Designing a minibinder against a tRNA deaminase

The target was tRNA(adenine(34)) deaminase from Marinococcus.

Target sequence: MDPIHRTIQLAEQNVERGGRPFACVIMKGDKLVAESTNQAAQTDDPTAHAEILAIREACQKEQTEHLTDCTIYILASPCPMCLGAIYYCSPENVVYVVSREEYEPFYRDDRKYFELDNFYEEYCKPMDERRLPVQKHFLQAGVDVYKQWNQKHGTKYAT

Starting binder: LKEELEKFGRDVLAFYRKESTNPSNVKWVEDLVENFFFAVERGDKLAIKQSLYSLEDLLDELAKDNPDNKKAQEGRDKYKKLIKELLEKLQ

The predicted pose of the binder on its target:
Amino acid sequence: MDPIHRTIQLAEQNVERGGRPFACVIMKGDKLVAESTNQAAQTDDPTAHAEILAIREACQKEQTEHLTDCTIYILASPCPMCLGAIYYCSPENVVYVVSREEYEPFYRDDRKYFELDNFYEEYCKPMDERRLPVQKHFLQAGVDVYKQWNQKHGTKYAT
Amino acid sequence: LKEELEKFGRDVLAFYRKESTNPSNVKWVEDLVENFFFAVERGDKLAIKQSLYSLEDLLDELAKDNPDNKKAQEGRDKYKKLIKELLEKLQ
Repeated sequence: MDPIHRTIQLAEQNVERGGRPFACVIMKGDKLVAESTNQAAQTDDPTAHAEILAIREACQKEQTEHLTDCTIYILASPCPMCLGAIYYCSPENVVYVVSREEYEPFYRDDRKYFELDNFYEEYCKPMDERRLPVQKHFLQAGVDVYKQWNQKHGTKYAT
Repeated sequence: LKEELEKFGRDVLAFYRKESTNPSNVKWVEDLVENFFFAVERGDKLAIKQSLYSLEDLLDELAKDNPDNKKAQEGRDKYKKLIKELLEKLQ
């Protein structure tokens, strides 16, 4: 079985069951580590994208945050949320089948503060220029949490 | 229910490991059942349901890709029925 075709099949079957047309397959060589479909509509969880669910399962199974020897297969180019999650697990490769331009005539998921064709631009904006209302409320106690970390672990970065 | 799910996984493995199947297809079954056992161990209802659907989808594909293999057809028919029963119990 080919991971690309498996990814397409999973998404196809999710649509047959009333779910959204997205799937993710995570491989380590010829080993299937994890796979998932989009479950957001089924669970009322806007973060339950196929990539997020598959990454969580793969990392729990492998007992690591780093999937450095894995290839992540996804049906469509990732949204900003999923791309961020992918960067955090540092995969060896990412393979996607269709671009946003190729699927957008048939599927859209526009939200209050972004649209499908501009959500990367929205994510890249400075905090005070976003459609998303964001406020800073500074307290020294907030900084002191990071001083506590530094005192326990030194100036070293978390790894 | 946990015992039923564990028995189901063992039965699927035993069935697909027997006899002249494509080693690549057996490996896919083994890997999916391993993920199913991991979901059952955690008690993660969503992951259990997804892994059952993943198995159902794989068994359909194996049967479709091997139309002359009677064991692949029998495995699909038998284990799809059991999967539907288990999914109903998980609702």

All structures and binding outcomes here are computed predictions, and none was measured in an assay.

The first design changed the binder's E34, a helix 2 glutamate salt-bridged to target K31 and K61, to glutamine. The E34Q mutant was predicted to bind less avidly than the starting template. Q34 held no steady contact, probably because a neutral amide cannot replace a negative charge between two lysines.

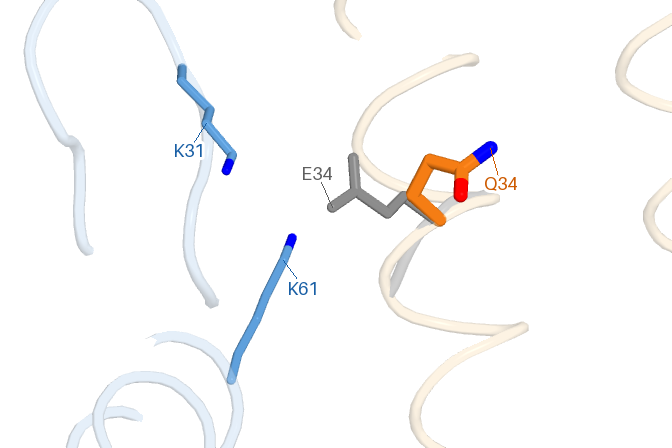
E34Q beside target K31 and K61, with the old side chain gray, the new one orange and target residues blue. Dashes in these pictures mark polar contacts in a single prediction; the text counts only contacts that most of the models share.

F38K and L58G came together. F38, on helix 2, lay against target Q60 and K61, while L58, on helix 3, grazed target M1, R6 and Q9. In the model, the pair appeared to leave binding about unchanged, and the template stayed. Neither new residue kept a steady contact, but binder D57 gained a salt bridge to target R6, perhaps offsetting the losses.

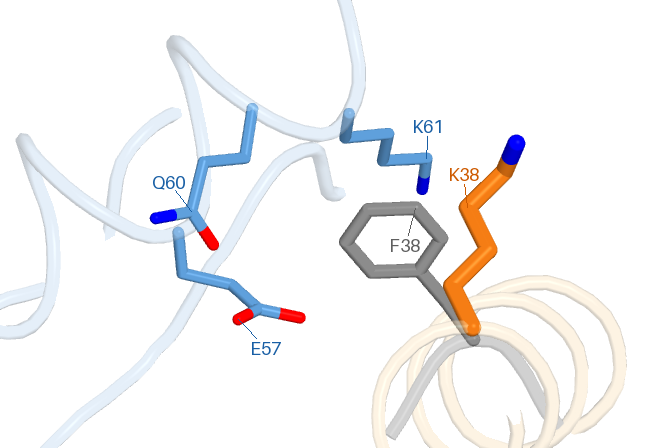
F38K with target E57, Q60 and K61.

L58F put an aromatic ring in place of that same loosely touching leucine. Its predicted affinity came out ahead, and it became the template. F58 packed against target M1 and R6, its broad face probably reaching surface that leucine only brushed.

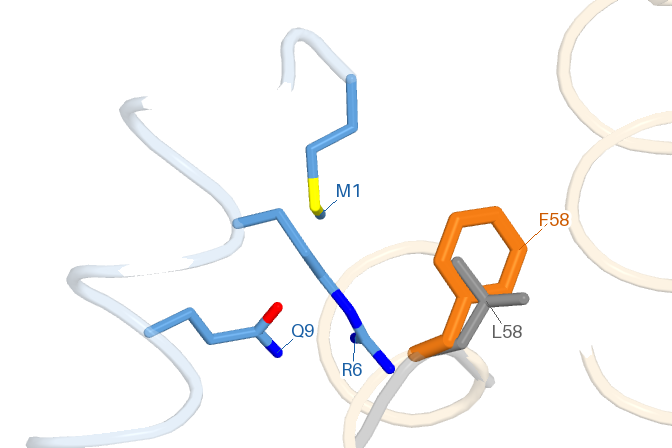
L58F with target M1, R6 and Q9.

Y53N replaced a helix 3 tyrosine resting on target R17. This mutant was expected to bind less avidly than the template and was dropped. N53 still touched the arginine, but a small amide likely offers it less than an aromatic face does.

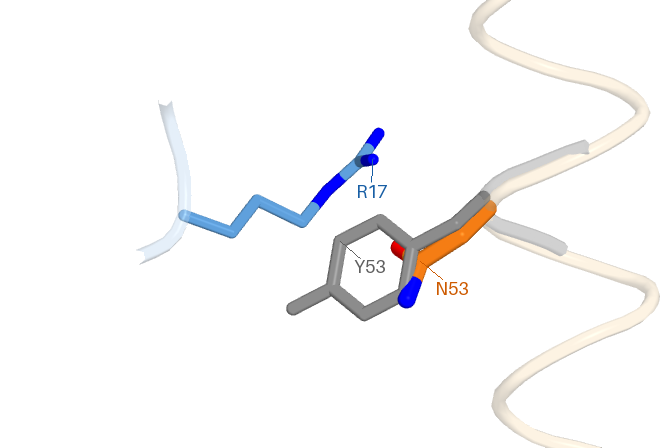
Y53N with target R17.

E61Y changed a helix 3 glutamate lying against target M1 and Q9. As modeled, it enhanced binding, and it joined L58F in the template. Y61 touched only the methionine, and binder W28 lost some packing, so the gain may reflect a less polar neighbor for target M1 rather than more contact.

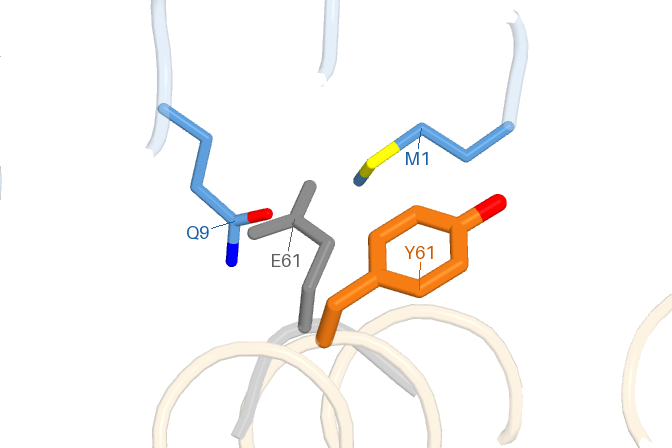
E61Y with target M1 and Q9.

E34L returned to the glutamate bridging target K31 and K61. Its computed affinity fell far behind the template's. Leucine made no steady contact, and binder D31 also lost its salt bridge to target K31. As with glutamine, the missing charge was the likely cause.

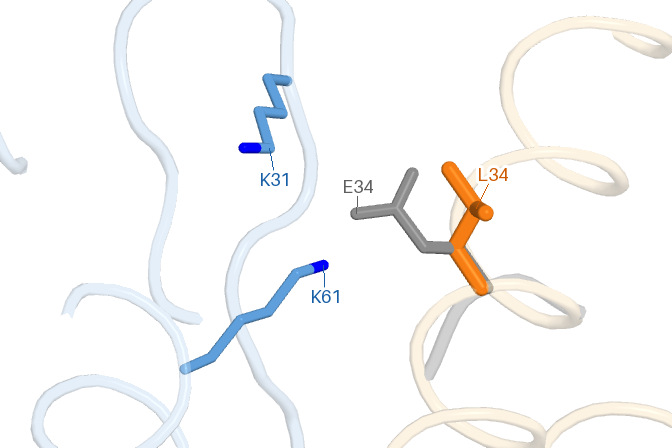
E34L with target K31 and K61.

A47R lengthened a helix 3 alanine that just reached target E57. The mutant was predicted to bind about as the template did and was not kept. R47 salt-bridged target E57 and hydrogen-bonded to target S36 and the E35 backbone. Binder Q50, however, lost its bond to the target T37 backbone, which may have canceled the benefit.

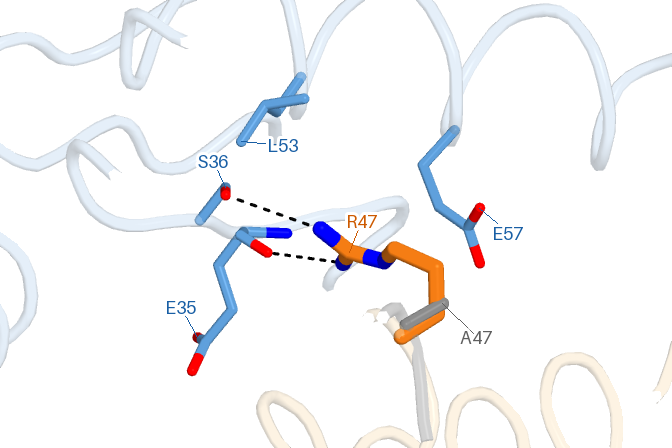
A47R with target E35, S36, L53 and E57.

K27E and D57H were combined. K27, on helix 2, lay against target D30, while D57, on helix 3, touched target Q9 and Q13 and salt-bridged R17. In the model, the pair severely impaired binding, and no reliable bound arrangement emerged. Placing an acid by an aspartate and removing one from an arginine could both hurt, but their effects could not be separated.

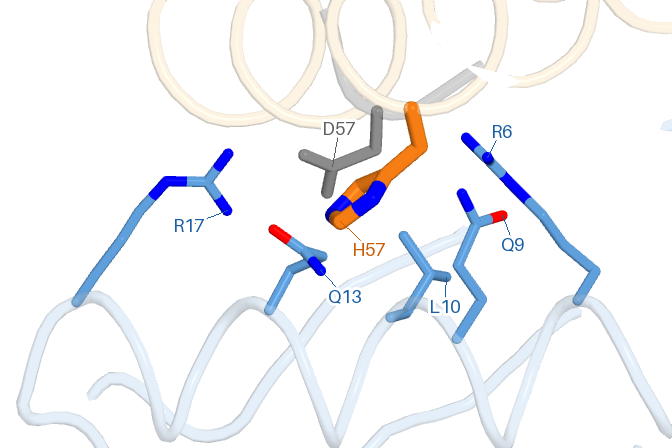
D57H, laid onto the earlier design's pose, with target R6, Q9, L10, Q13 and R17.

N22D altered a binder loop residue with no steady target contact. Predicted affinity came out even, and the template stayed. D22 made no contact either, so the added charge was probably too remote to matter.

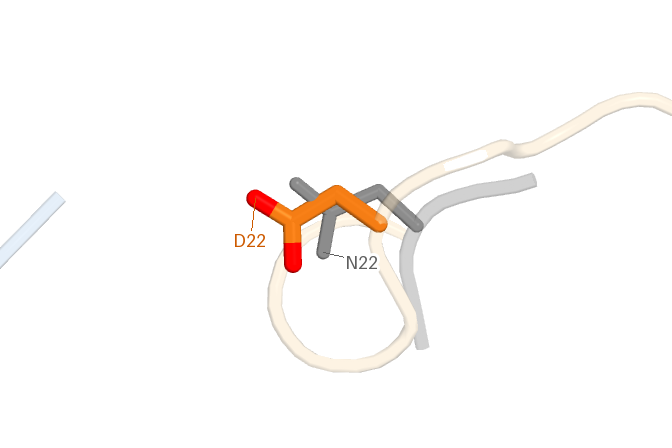
N22D, with no target residue close enough to be drawn.

F38L shrank the ring that now lay against target E57, Q60 and K61. This mutant was expected to bind less avidly than the template. L38 reached only the lysine, binder E34 stopped packing on that lysine, and binder D44 came close to the like-charged target E57. These shifts may have mattered more than the ring itself, since F38K with L58G had been tolerated.

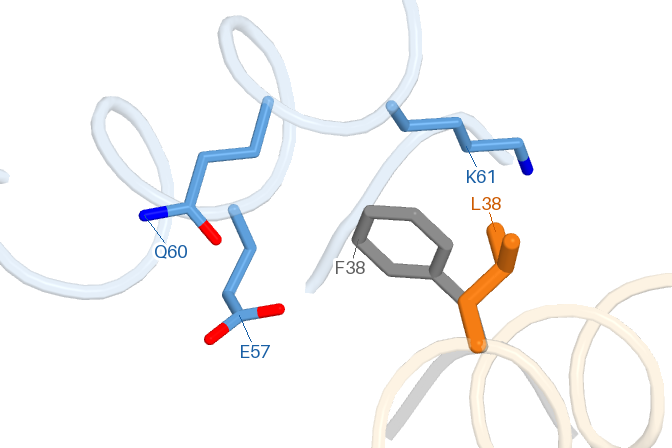
F38L with target E57, Q60 and K61.

F38Q changed the same phenylalanine, alongside Y53W at the tyrosine on target R17. Together they appeared to weaken modeled binding greatly. Q38 only grazed target K61, while W53 still lay on the arginine. Binder E34 again lost packing and binder Q50 lost its backbone bond, but neither change could be blamed alone.

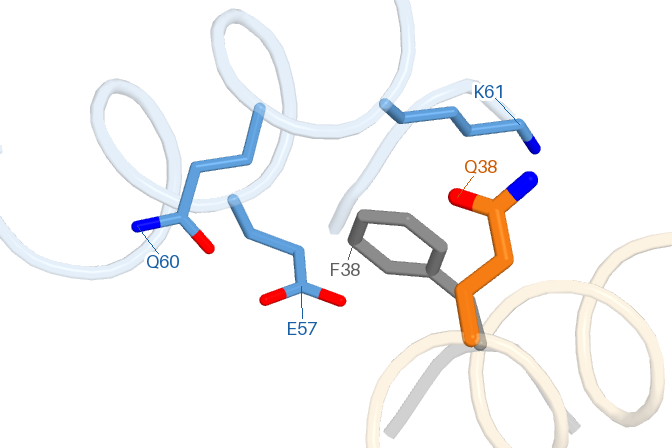
F38Q with target E57, Q60 and K61.

A47R was next paired with Y61I, replacing the alanine near target E57 and the tyrosine on target M1. Computed affinity came out far ahead, and both changes entered the template. R47 hydrogen-bonded to target S36 and the E35 backbone and lay against target E57. I61 only brushed target M1 and Q9, but binder S24 and N25 now bonded to that methionine's backbone, and binder W28 packed against it. Since A47R alone had been neutral, isoleucine seemed to make the difference, at least with R47 present, perhaps by letting the target's N-terminus settle against helix 2.

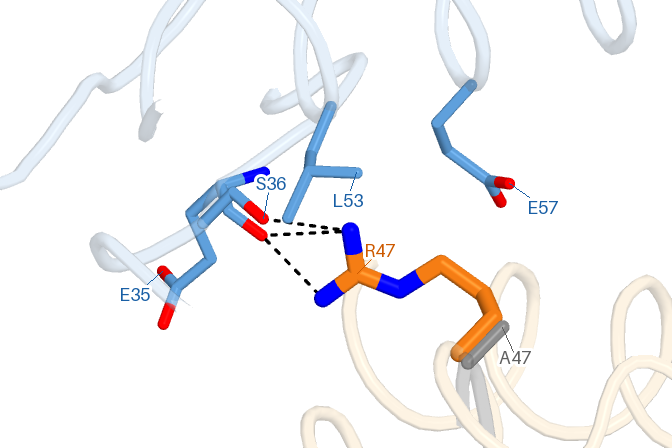
A47R with target E35, S36, L53 and E57.

D31I and D57S removed two binder acids. D31, on helix 2, salt-bridged target K31 and bonded to the target L32 backbone, while D57 now salt-bridged target R6 and R17. The mutant was predicted to bind far less avidly than the template. I31 merely packed on target K31 and L32, S57 kept a hydrogen bond to target R6, and binder E34 lost its bridge to target K31. Lost charge pairing was the likely cause, though each change's share was unknown.

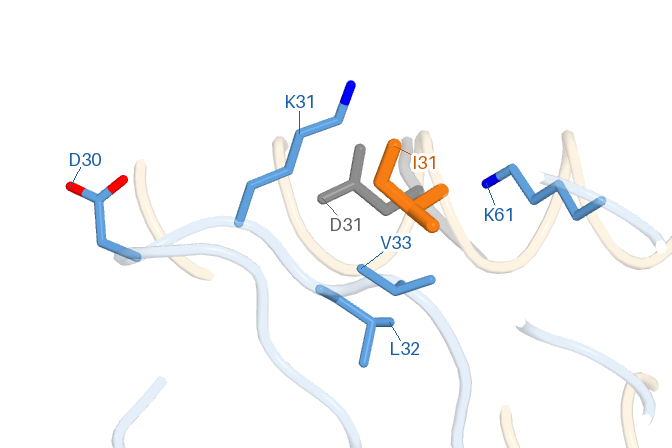
D31I with target D30, K31, L32, V33 and K61.

L32T and N35Q both lay on helix 2. Binder L32 packed against target L32 and E35, and N35 hydrogen-bonded to target K61 and the V33 backbone. As modeled, the pair impaired binding and was discarded. T32 scarcely reached the target's leucine, and Q35 kept the backbone bond but lost the lysine. Either loss could explain the result.

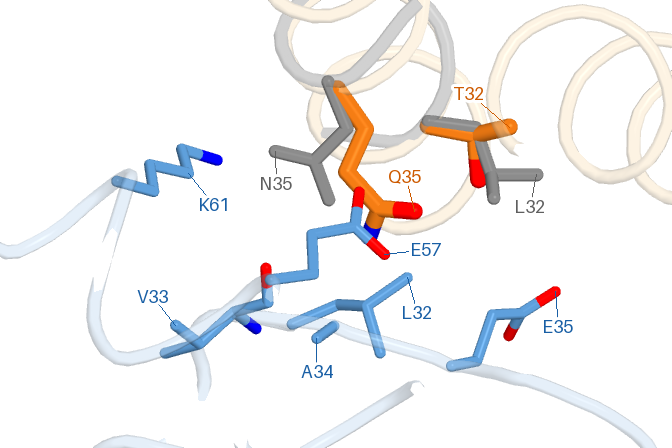
N35Q and L32T with target L32, V33, A34, E35, E57 and K61.

R47D reversed the charge of the arginine touching target E35, S36 and E57. Predicted affinity fell far behind the template's, with no dependable bound arrangement. A short acid would probably lose the arginine's hydrogen bonds and be repelled by the target's glutamates.

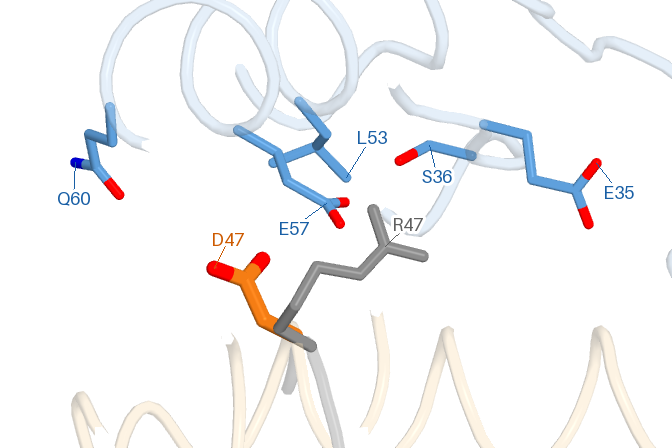
R47D with target E35, S36, L53, E57 and Q60.

N25E replaced the helix 2 asparagine bonded to the target M1 backbone. This mutant was expected to bind far less avidly than the template. E25 made no steady contact, binder S24 lost its bond to the same backbone, and binder W28 lost target D2 and P3. The asparagine apparently helped hold the target's N-terminus in place.

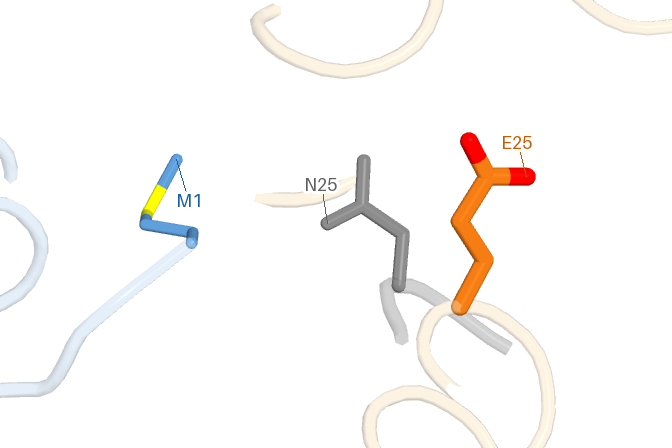
N25E with target M1.

F38G removed the side chain resting on target Q60 and K61. In the model, binding appeared about unaffected, and the template stayed. G38 made no steady contact, suggesting that the ring was dispensable here. The contacts did not fully explain why leucine had fared worse on an earlier template.

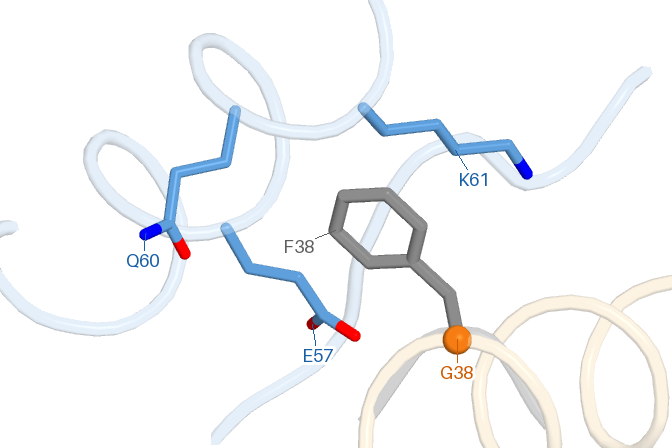
F38G with target E57, Q60 and K61.

F58W enlarged the ring packed against target M1 and R6. Its computed affinity came out behind the template's. W58 kept only the arginine, while binder S24 and W28 also lost hold of the methionine. The bulkier ring may have crowded the target's N-terminus.

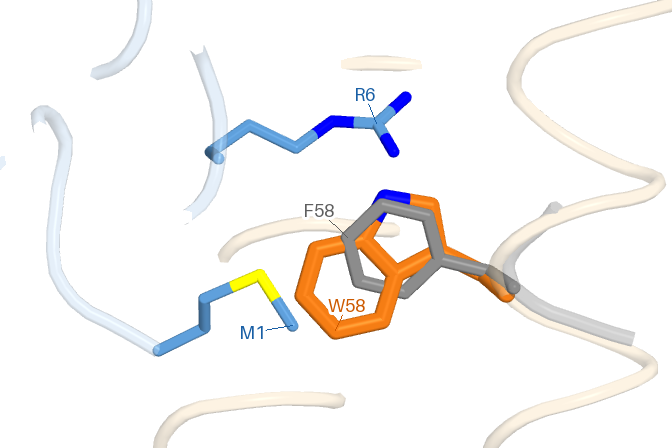
F58W with target M1 and R6.

The best design overall carried A47R, L58F and E61I, the last reached by way of tyrosine. It was predicted to bind far better than the starting binder, with a confidently modeled interface.

Final binder: LKEELEKFGRDVLAFYRKESTNPSNVKWVEDLVENFFFAVERGDKLRIKQSLYSLEDFLDILAKDNPDNKKAQEGRDKYKKLIKELLEKLQ

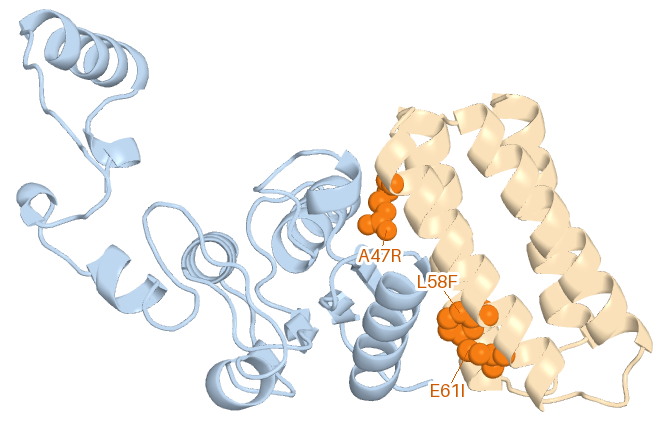
The final complex, with the target pale blue, the binder pale orange and side chains that differ from the start as orange spheres.

The predictions favored a binder whose helices 2 and 3 matched the target's charges. Binder position 34 needed an acid for target K31 and K61. Paired changes suggested also keeping D31 for target K31 and D57 for target R6 and R17. Position 47, facing target E35, S36 and E57, suited arginine in combination with I61.

Around the target's N-terminus, the predictions favored N25 for backbone hydrogen bonding, phenylalanine at 58 against target M1 and R6, and isoleucine at 61. Binder W28 packed broadly there but was never varied. Tyrosine was preferred to asparagine at 53, and binder L32 and N35, tested only together, seemed worth keeping. Position 38 gave mixed results, and loop position 22 tolerated an acid. The changes to avoid were removing the interface acids, placing an acid at 25 or 47, and enlarging 58 to tryptophan.